A lone phenylalanine stands among the alanines, serines, arginines and prolines of one site on this target, a helix-turn-helix transcriptional regulator from Actinomycetes.

Target sequence: MDRLAGTLLTSASTLFTRFKQTTGMSPAQYLKRARLGEARRRMVVLGETAARAATAVGYRSASHFSRDYREAYGRPPAEDAAGVREAFAAVG

Starting minibinder, 83 residues: SPLTIEEIAERVVEAGKKGKWEEVAELVKQLPDSEKKVEIAEKARTPEGRALMAEAIKDAVELIEDGFSPVDALLNFLQELEQ

A model of the two together, with the target as the first chain:
């Protein structure tokens, strides 16, 4: 019984490892990146504030969102969105 | 004349940067939400509560530096102390 359960857990662990090898990140990190990408779209395309976008994608802490966003995009969210919008205005 | 929520937020961040936790508590009392006022006043009287307030102020200052409004920074401060 323990060995069968161990075999099944090893298979699940292998699948988790395969996900990370394929995508370059864990499932949790992948989800975080997807949430940050949607927040960026909301700020850049829909014009939402950083605080609103953070809430919309499930962050309860603006501080946590801002740190995660900066790690992912290299700039704070409000600054990044302003810069992208300025670039679009310059083209248009 | 009474302070606006934005003025209260600005003063909370400034007082917190200086470690003036009783001043922070008095400023928070001017907000409409009475439940958080009692909790903040209680925290300001203990070393443990003051340590939590200090950590929350660091996050609020970082938010201001990141371009969030003072009101957003104040809300984050209050939310972190809810725990």
């Amino acid at each position: 019984m323990d060995r069968l359960a161990g075999t099944l857990l090893t298979s699940a662990s292998t699948l988790f490892t395969r996900f990370k090898q394929t995508t370059g990140m864990s499932p949790a990190q992948y989800l975080k990146r997807a949430r940050l990408g949607e927040a960026r779209r909301r700020m850049v395309v829909l014009g939402e504030t950083a605080a609103r976008a953070a809430t919309a994608v499930g962050y309860r802490s603006a501080s946590h969102f801002s740190r995660d966003y900066r790690e992912a995009y290299g700039r704070p969210p409000a600054e990044d969105a302003a810069g992208v919008r300025e670039a679009f205005a310059a083209v248009g | 004349s009474p302070l606006t929520i934005e003025e209260i937020a600005e003063r909370v961040v400034e007082a917190g940067k200086k470690g003036k936790w009783e001043e922070v508590a008095e400023l928070v009392k001017q907000l409409p939400d009475s439940e958080k006022k009692v909790e903040i006043a209680e925290k300001a009287r203990t070393p443990e509560g003051r340590a939590l307030m200090a950590e929350a102020i660091k996050d609020a200052v970082e938010l201001i530096e990141d371009g969030f409004s003072p009101v957003d920074a104040l809300l984050n401060f209050l939310q972190e102390l809810e725990q």

All structures and shifts in binding here come from computation, not experiment. Each step alters the parent sequence, the best design so far, and is compared with it. Residues belong to the binder unless marked as the target's.

## Step 1

Problem: The starting design has no reliable placement on the target, so its contacts are unknown. What does N76→Y in helix 5 do?

Solution: Predicted binding is reduced. The placement stays uncertain, leaving no structural explanation.

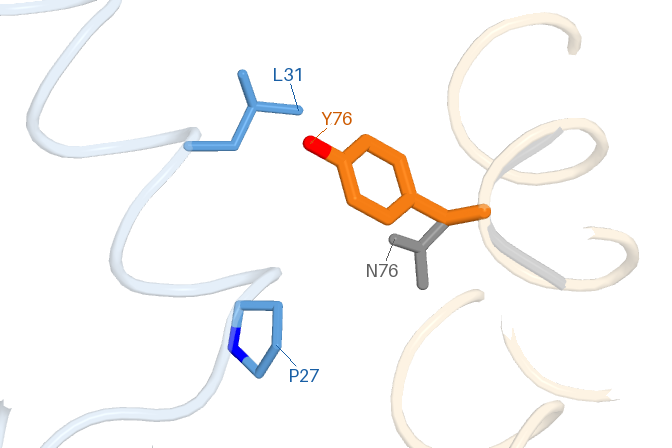
N76→Y near target P27 and L31, with the parent overlaid on the variant's pose, the old side chain gray, the new one orange and target residues blue. In every panel, a dashed line is a polar contact in that particular model; a bond that most other predictions lack is treated as absent in the text.

## Step 2

Problem: E62→K in helix 4 and E80→R in helix 5 replace glutamates whose partners are unknown. How does reversing both charges fare?

Solution: It reduces predicted binding. Added positive charge may suit an arginine-bearing site poorly, but no dependable complex confirms this.

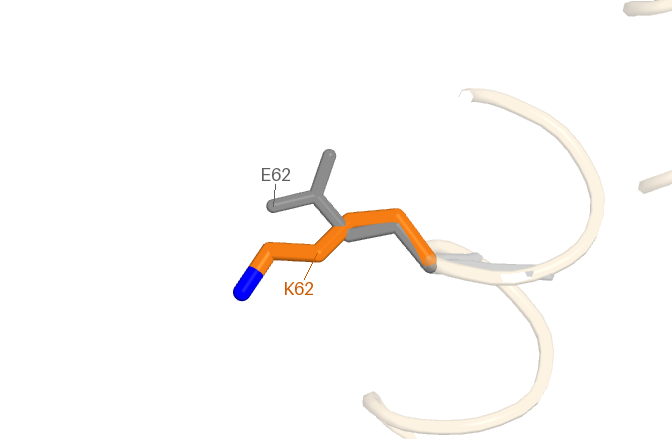
E62→K, with the parent overlaid on the variant's pose and no target residue close enough to draw.

## Step 3

Problem: What if the same helix 4 glutamate becomes a neutral amide, E62→Q?

Solution: Predicted binding is improved, and Q62 enters the parent sequence. A defined complex emerges, in which Q62 only grazes target R70. Removing the charge may therefore matter more than this contact, perhaps by easing repulsion from nearby D59 and D66.

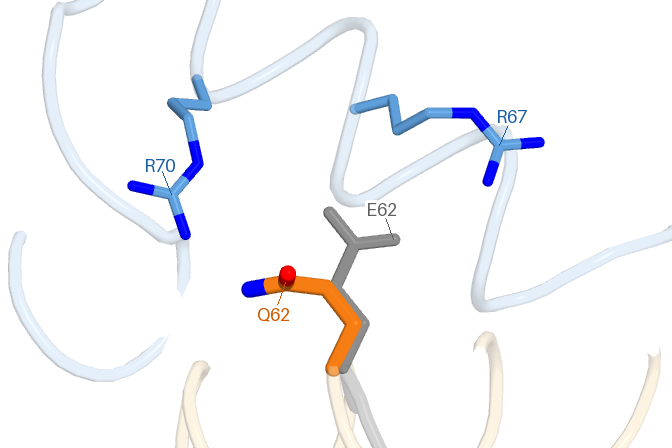
E62→Q beside target R67 and R70.

## Step 4

Problem: D66 in helix 4 forms a hydrogen bond with target S66 and a salt bridge with target R70, and rests against target P76. F68, in the following loop, nestles among target A50, A51, A62, S66 and P77. What follows from D66→Q with F68→N?

Solution: Predicted binding is greatly reduced, and the binder has no clear placement. Losing the charge pair, the ring's nonpolar packing or both could be responsible.

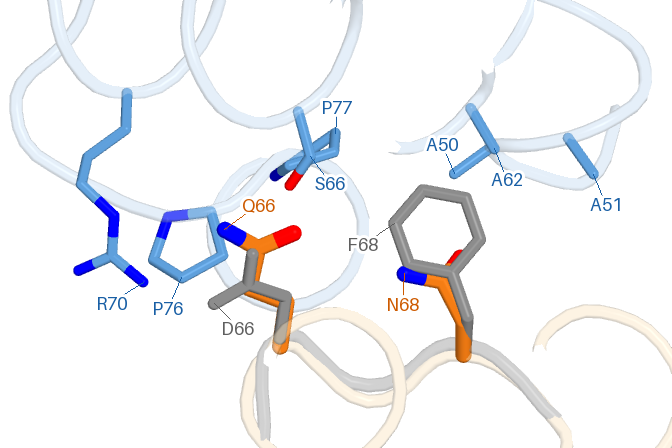
D66→Q and F68→N on the parent's pose, near target A50, S66, R70 and P77.

## Step 5

Problem: At the same salt bridge and pocket, what do D66→N and F68→R do?

Solution: They sharply reduce predicted binding, leaving no reliable complex. Asparagine keeps aspartate's shape without its charge, while arginine brings charge to a mostly nonpolar pocket. Either may be costly.

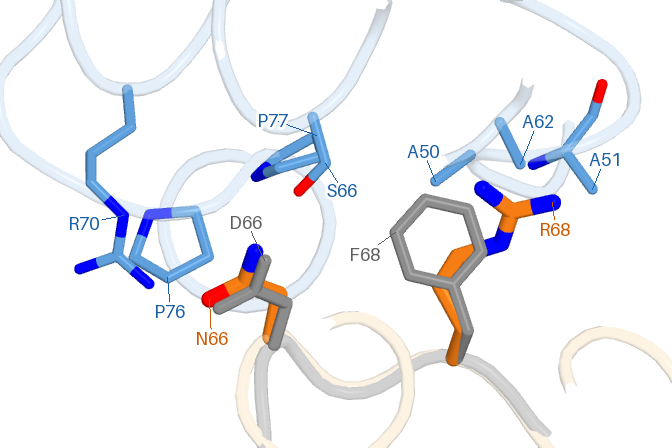
D66→N and F68→R on the parent's pose, near target A51, S66, R70 and P77.

## Step 6

Problem: In helix 4, D59 lies against target S63, and L63 against target A62. How does D59→N with L63→G fare?

Solution: Predicted binding is much reduced, and the docking becomes uncertain. Glycine removes a packing side chain and may loosen the helix, though the lost charge could also contribute.

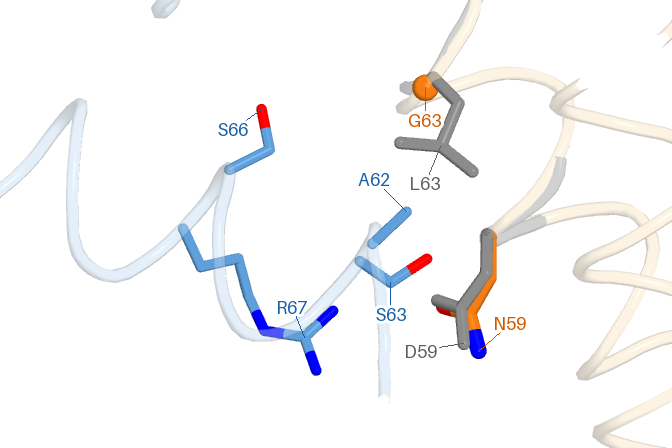
D59→N and L63→G on the parent's pose, with target A62, S63, S66 and R67.

## Step 7

Problem: E80 in helix 5 just brushes target S63. What is the effect of E80→Y?

Solution: Predicted binding is strongly reduced, with no settled placement. So faint an original contact does not explain the loss.

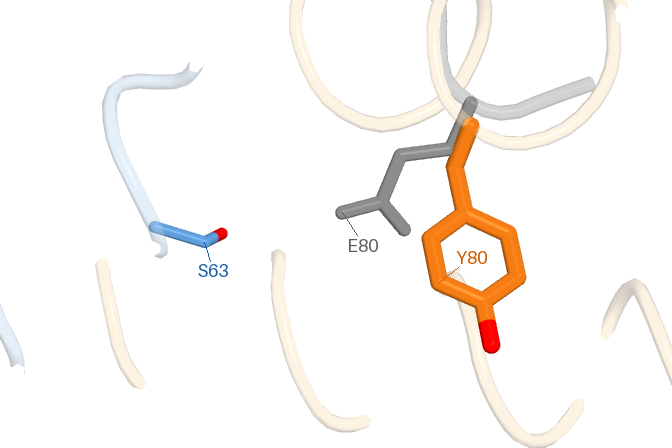
E80→Y beside target S63.

## Step 8

Problem: Q79 in helix 5 hydrogen-bonds to the backbone of target R60. What happens with Q79→Y?

Solution: The change greatly reduces predicted binding and leaves the complex undefined. This parent sequence may depend on that hydrogen bond.

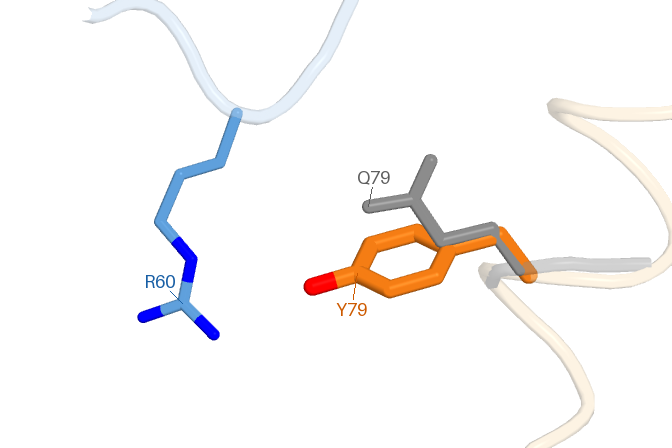
Q79→Y on the parent's pose, beside target R60.

## Step 9

Problem: Q62 grazes target R70, and F68 occupies the target's alanine-lined pocket. What comes of Q62→E with F68→L?

Solution: Predicted binding is sharply reduced, without a trustworthy pose. Leucine may underfill the pocket, but undoing the gain of step 3 is another plausible cause.

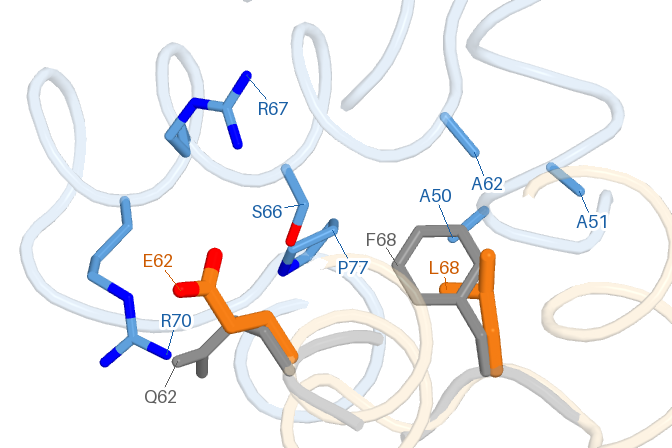
Q62→E and F68→L on the parent's pose, near target A50, A62, R70 and P77.

## Step 10

Problem: D66 pairs with target R70, while D72 in helix 5 lightly touches target A51. What do D66→H and D72→Y do?

Solution: They greatly reduce predicted binding, and no clear complex forms. Histidine cannot replace the salt bridge to arginine, which probably matters, although the bulky tyrosine may share the blame.

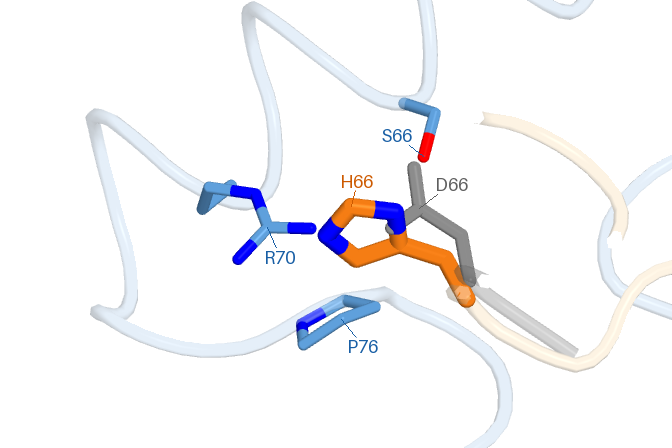
D66→H on the parent's pose, with target S66, R70 and P76.

## Step 11

Problem: F68 and D72 both reach target A51. How do F68→L and D72→E fare together?

Solution: Predicted binding is heavily reduced, and the placement is uncertain. Both changes preserve chemical character, suggesting that size or shape matters at one position or both.

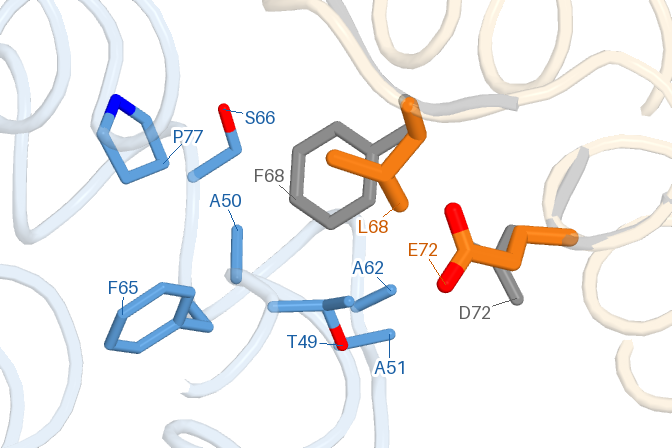
F68→L and D72→E on the parent's pose, near target A50, A51, F65 and P77.

## Step 12

Problem: Neither I5 in helix 1 nor F77 in helix 5 keeps contact with the target. What follows from I5→K with F77→Y?

Solution: Predicted binding is greatly improved, and both changes join the parent sequence. Neither new residue steadily touches the target, so their contacts do not explain the gain. These more polar side chains might act through the binder's own fold, and neither can be credited alone.

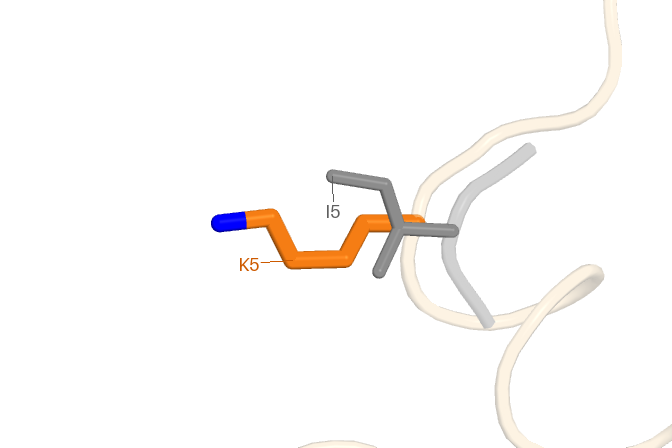
I5→K, with no target residue close enough to draw.

## Step 13

Problem: Q62 skims target R70, and F68 now lies against target A50, A51, S66 and P77. What do Q62→W and F68→W do?

Solution: The pair strongly reduces predicted binding and yields no dependable pose. Either tryptophan could crowd the interface.

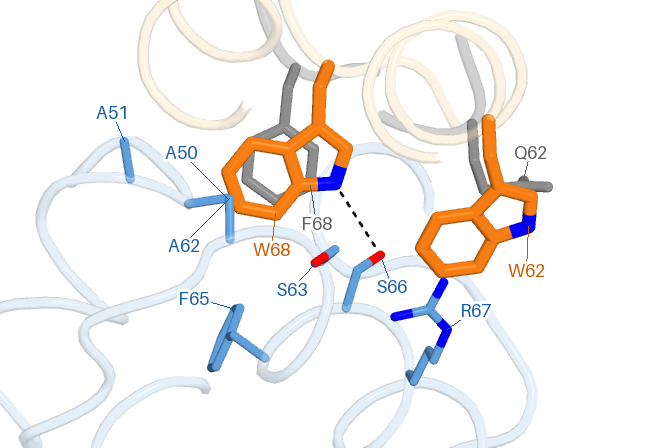
Q62→W and F68→W near target A50, A51, F65, S66 and R67.

## Step 14

Problem: D59 touches target S63 and now forms a salt bridge with target R67, while loop residue G67 brushes target A78. What about D59→E with G67→K?

Solution: Predicted binding is much reduced, with the docking unresolved. The longer acid may misalign the salt bridge, or the loop may need glycine's backbone freedom.

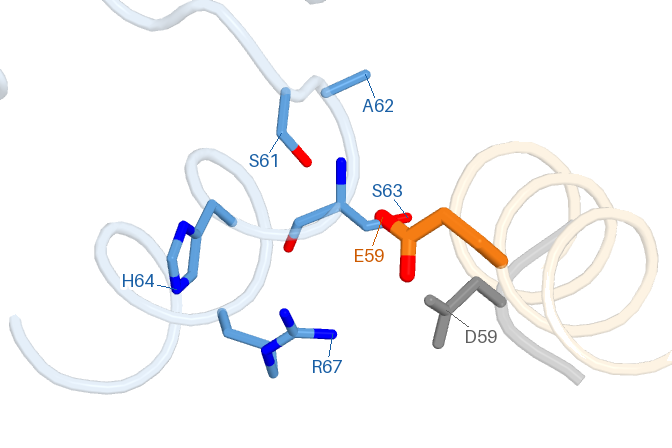
D59→E on the parent's pose, near target S63, H64 and R67.

## Step 15

Problem: D59→V alters the partner of target R67, and F68→I alters the pocket's occupant. What is the result?

Solution: Predicted binding is sharply reduced, and no pose is convincing. Valine cannot form the salt bridge and isoleucine lacks a flat ring, so both plausibly contribute.

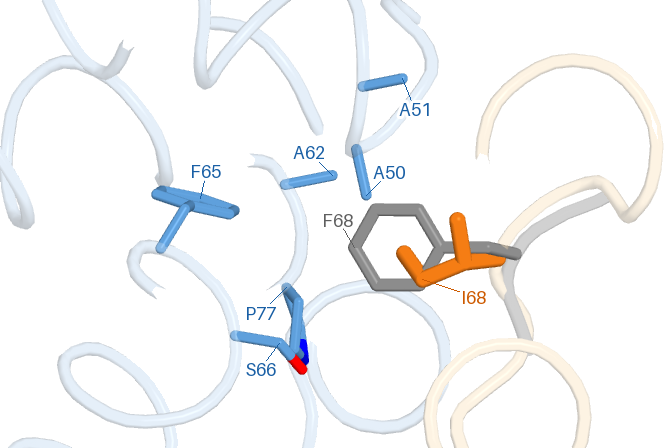
F68→I on the parent's pose, near target A50, A51, F65 and P77.

## Step 16

Problem: In helix 5, L75 has no lasting target contact, and Q79 hydrogen-bonds to the backbone of target R60. How does L75→E with Q79→Y fare?

Solution: Predicted binding is improved, and both changes are carried forward. Y79 lies against target R60 and S61, while E75 finds no steady partner. L63 gains contact with target S63, and N76 trades its hydrogen bond to that serine's side chain for bonds to its backbone and to target S61. Since Q79→Y alone reduces predicted binding in step 8, its effect apparently depends on E75, the changes of step 12, or both.

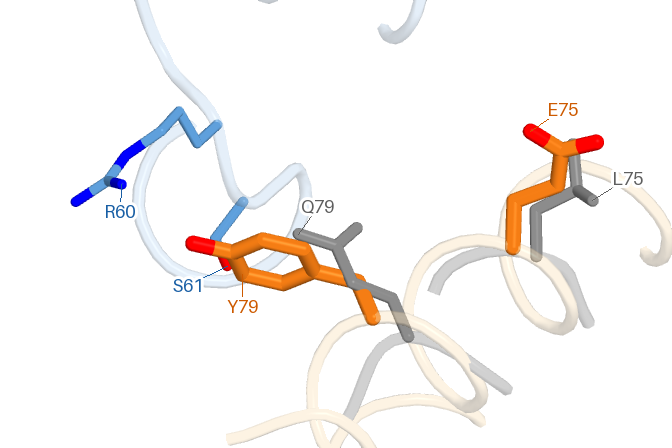
L75→E and Q79→Y with target R60 and S61.

## Step 17

Problem: Q62 still makes only glancing contact with target R70. What does Q62→W do alone?

Solution: It greatly reduces predicted binding, and the placement becomes unreliable. Even a lightly engaged position may lack room for so large a ring.

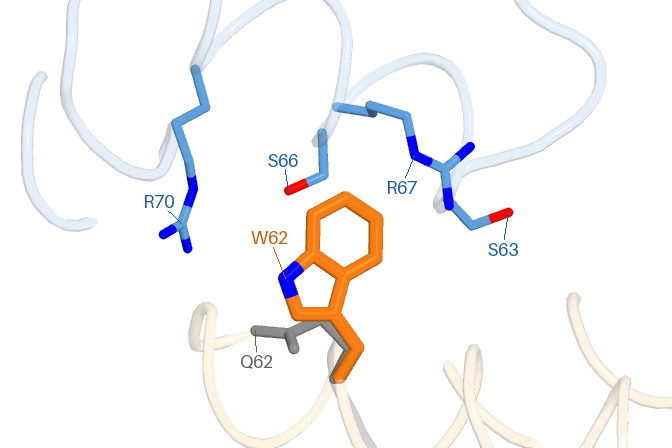
Q62→W near target S63, S66, R67 and R70.

## Step 18

Problem: F68 sits among target A50, A51, A62, S66 and P77. What is the effect of F68→M?

Solution: Predicted binding is strongly reduced, with no well-defined complex. This change isolates position 68. Methionine is nonpolar but flexible, so the pocket appears to prefer phenylalanine's rigid, flat shape.

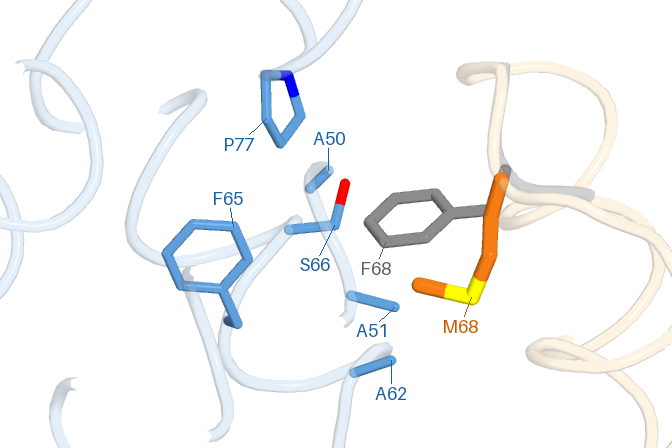
F68→M on the parent's pose, near target A50, A62, F65 and P77.

## Step 19

Problem: N76 hydrogen-bonds to target S61 and to the backbone of target A62 and S63. What happens with N76→D?

Solution: Predicted binding is reduced, so N76 stays. D76 keeps those bonds, adds one to the side chain of target S63 and presses against target A62. The cost of withdrawing a charge from water may outweigh these extra contacts.

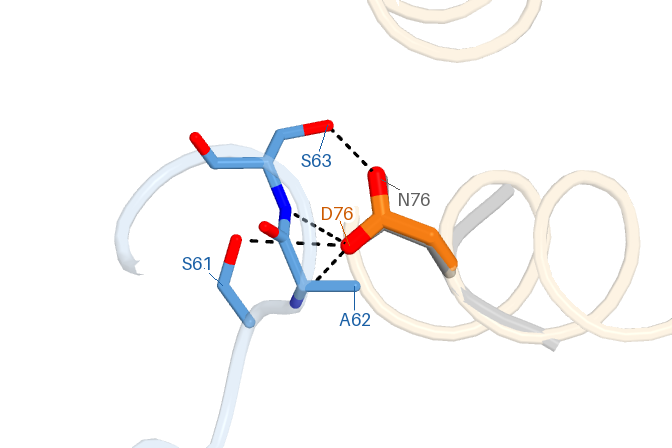
N76→D with target S61, A62 and S63.

## What the target favors

The best design comes from step 16 and carries I5→K, E62→Q, L75→E, F77→Y and Q79→Y. Its predicted binding is greatly improved over the start, and its interface is confidently modelled.

Final sequence: SPLTKEEIAERVVEAGKKGKWEEVAELVKQLPDSEKKVEIAEKARTPEGRALMAEAIKDAVQLIEDGFSPVDALENYLYELEQ

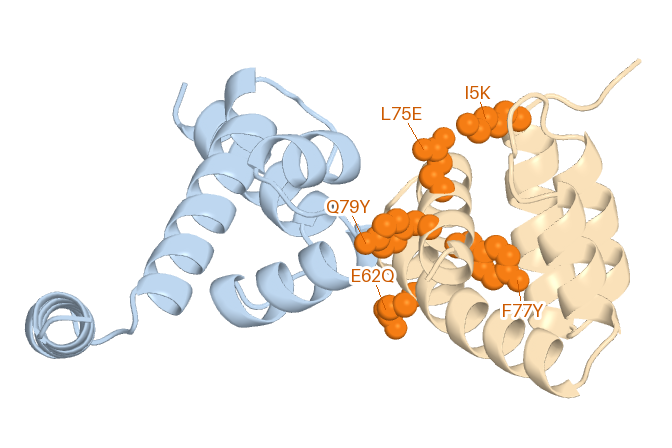
The final complex, with the target pale blue, the binder pale orange and side chains that differ from the start as orange spheres.

The predictions favor a phenylalanine at binder position 68, seated among target A50, A51, A62, S66 and P77. On helix 4, they favor the short acids D59 and D66 opposite target R67 and R70, with nonpolar L63 against target A62 and S63, although these three are tested only in paired changes. On helix 5, they favor a neutral amide at 76 for hydrogen bonds to target S61 through S63, while D72 rests against target A51. Y79 suits target R60 and S61 in a binder that also carries K5, E75 and Y77.

The predictions argue against replacing F68, even with another nonpolar residue, against glutamate or tryptophan in place of Q62, and against aspartate at 76 or tyrosine at 80.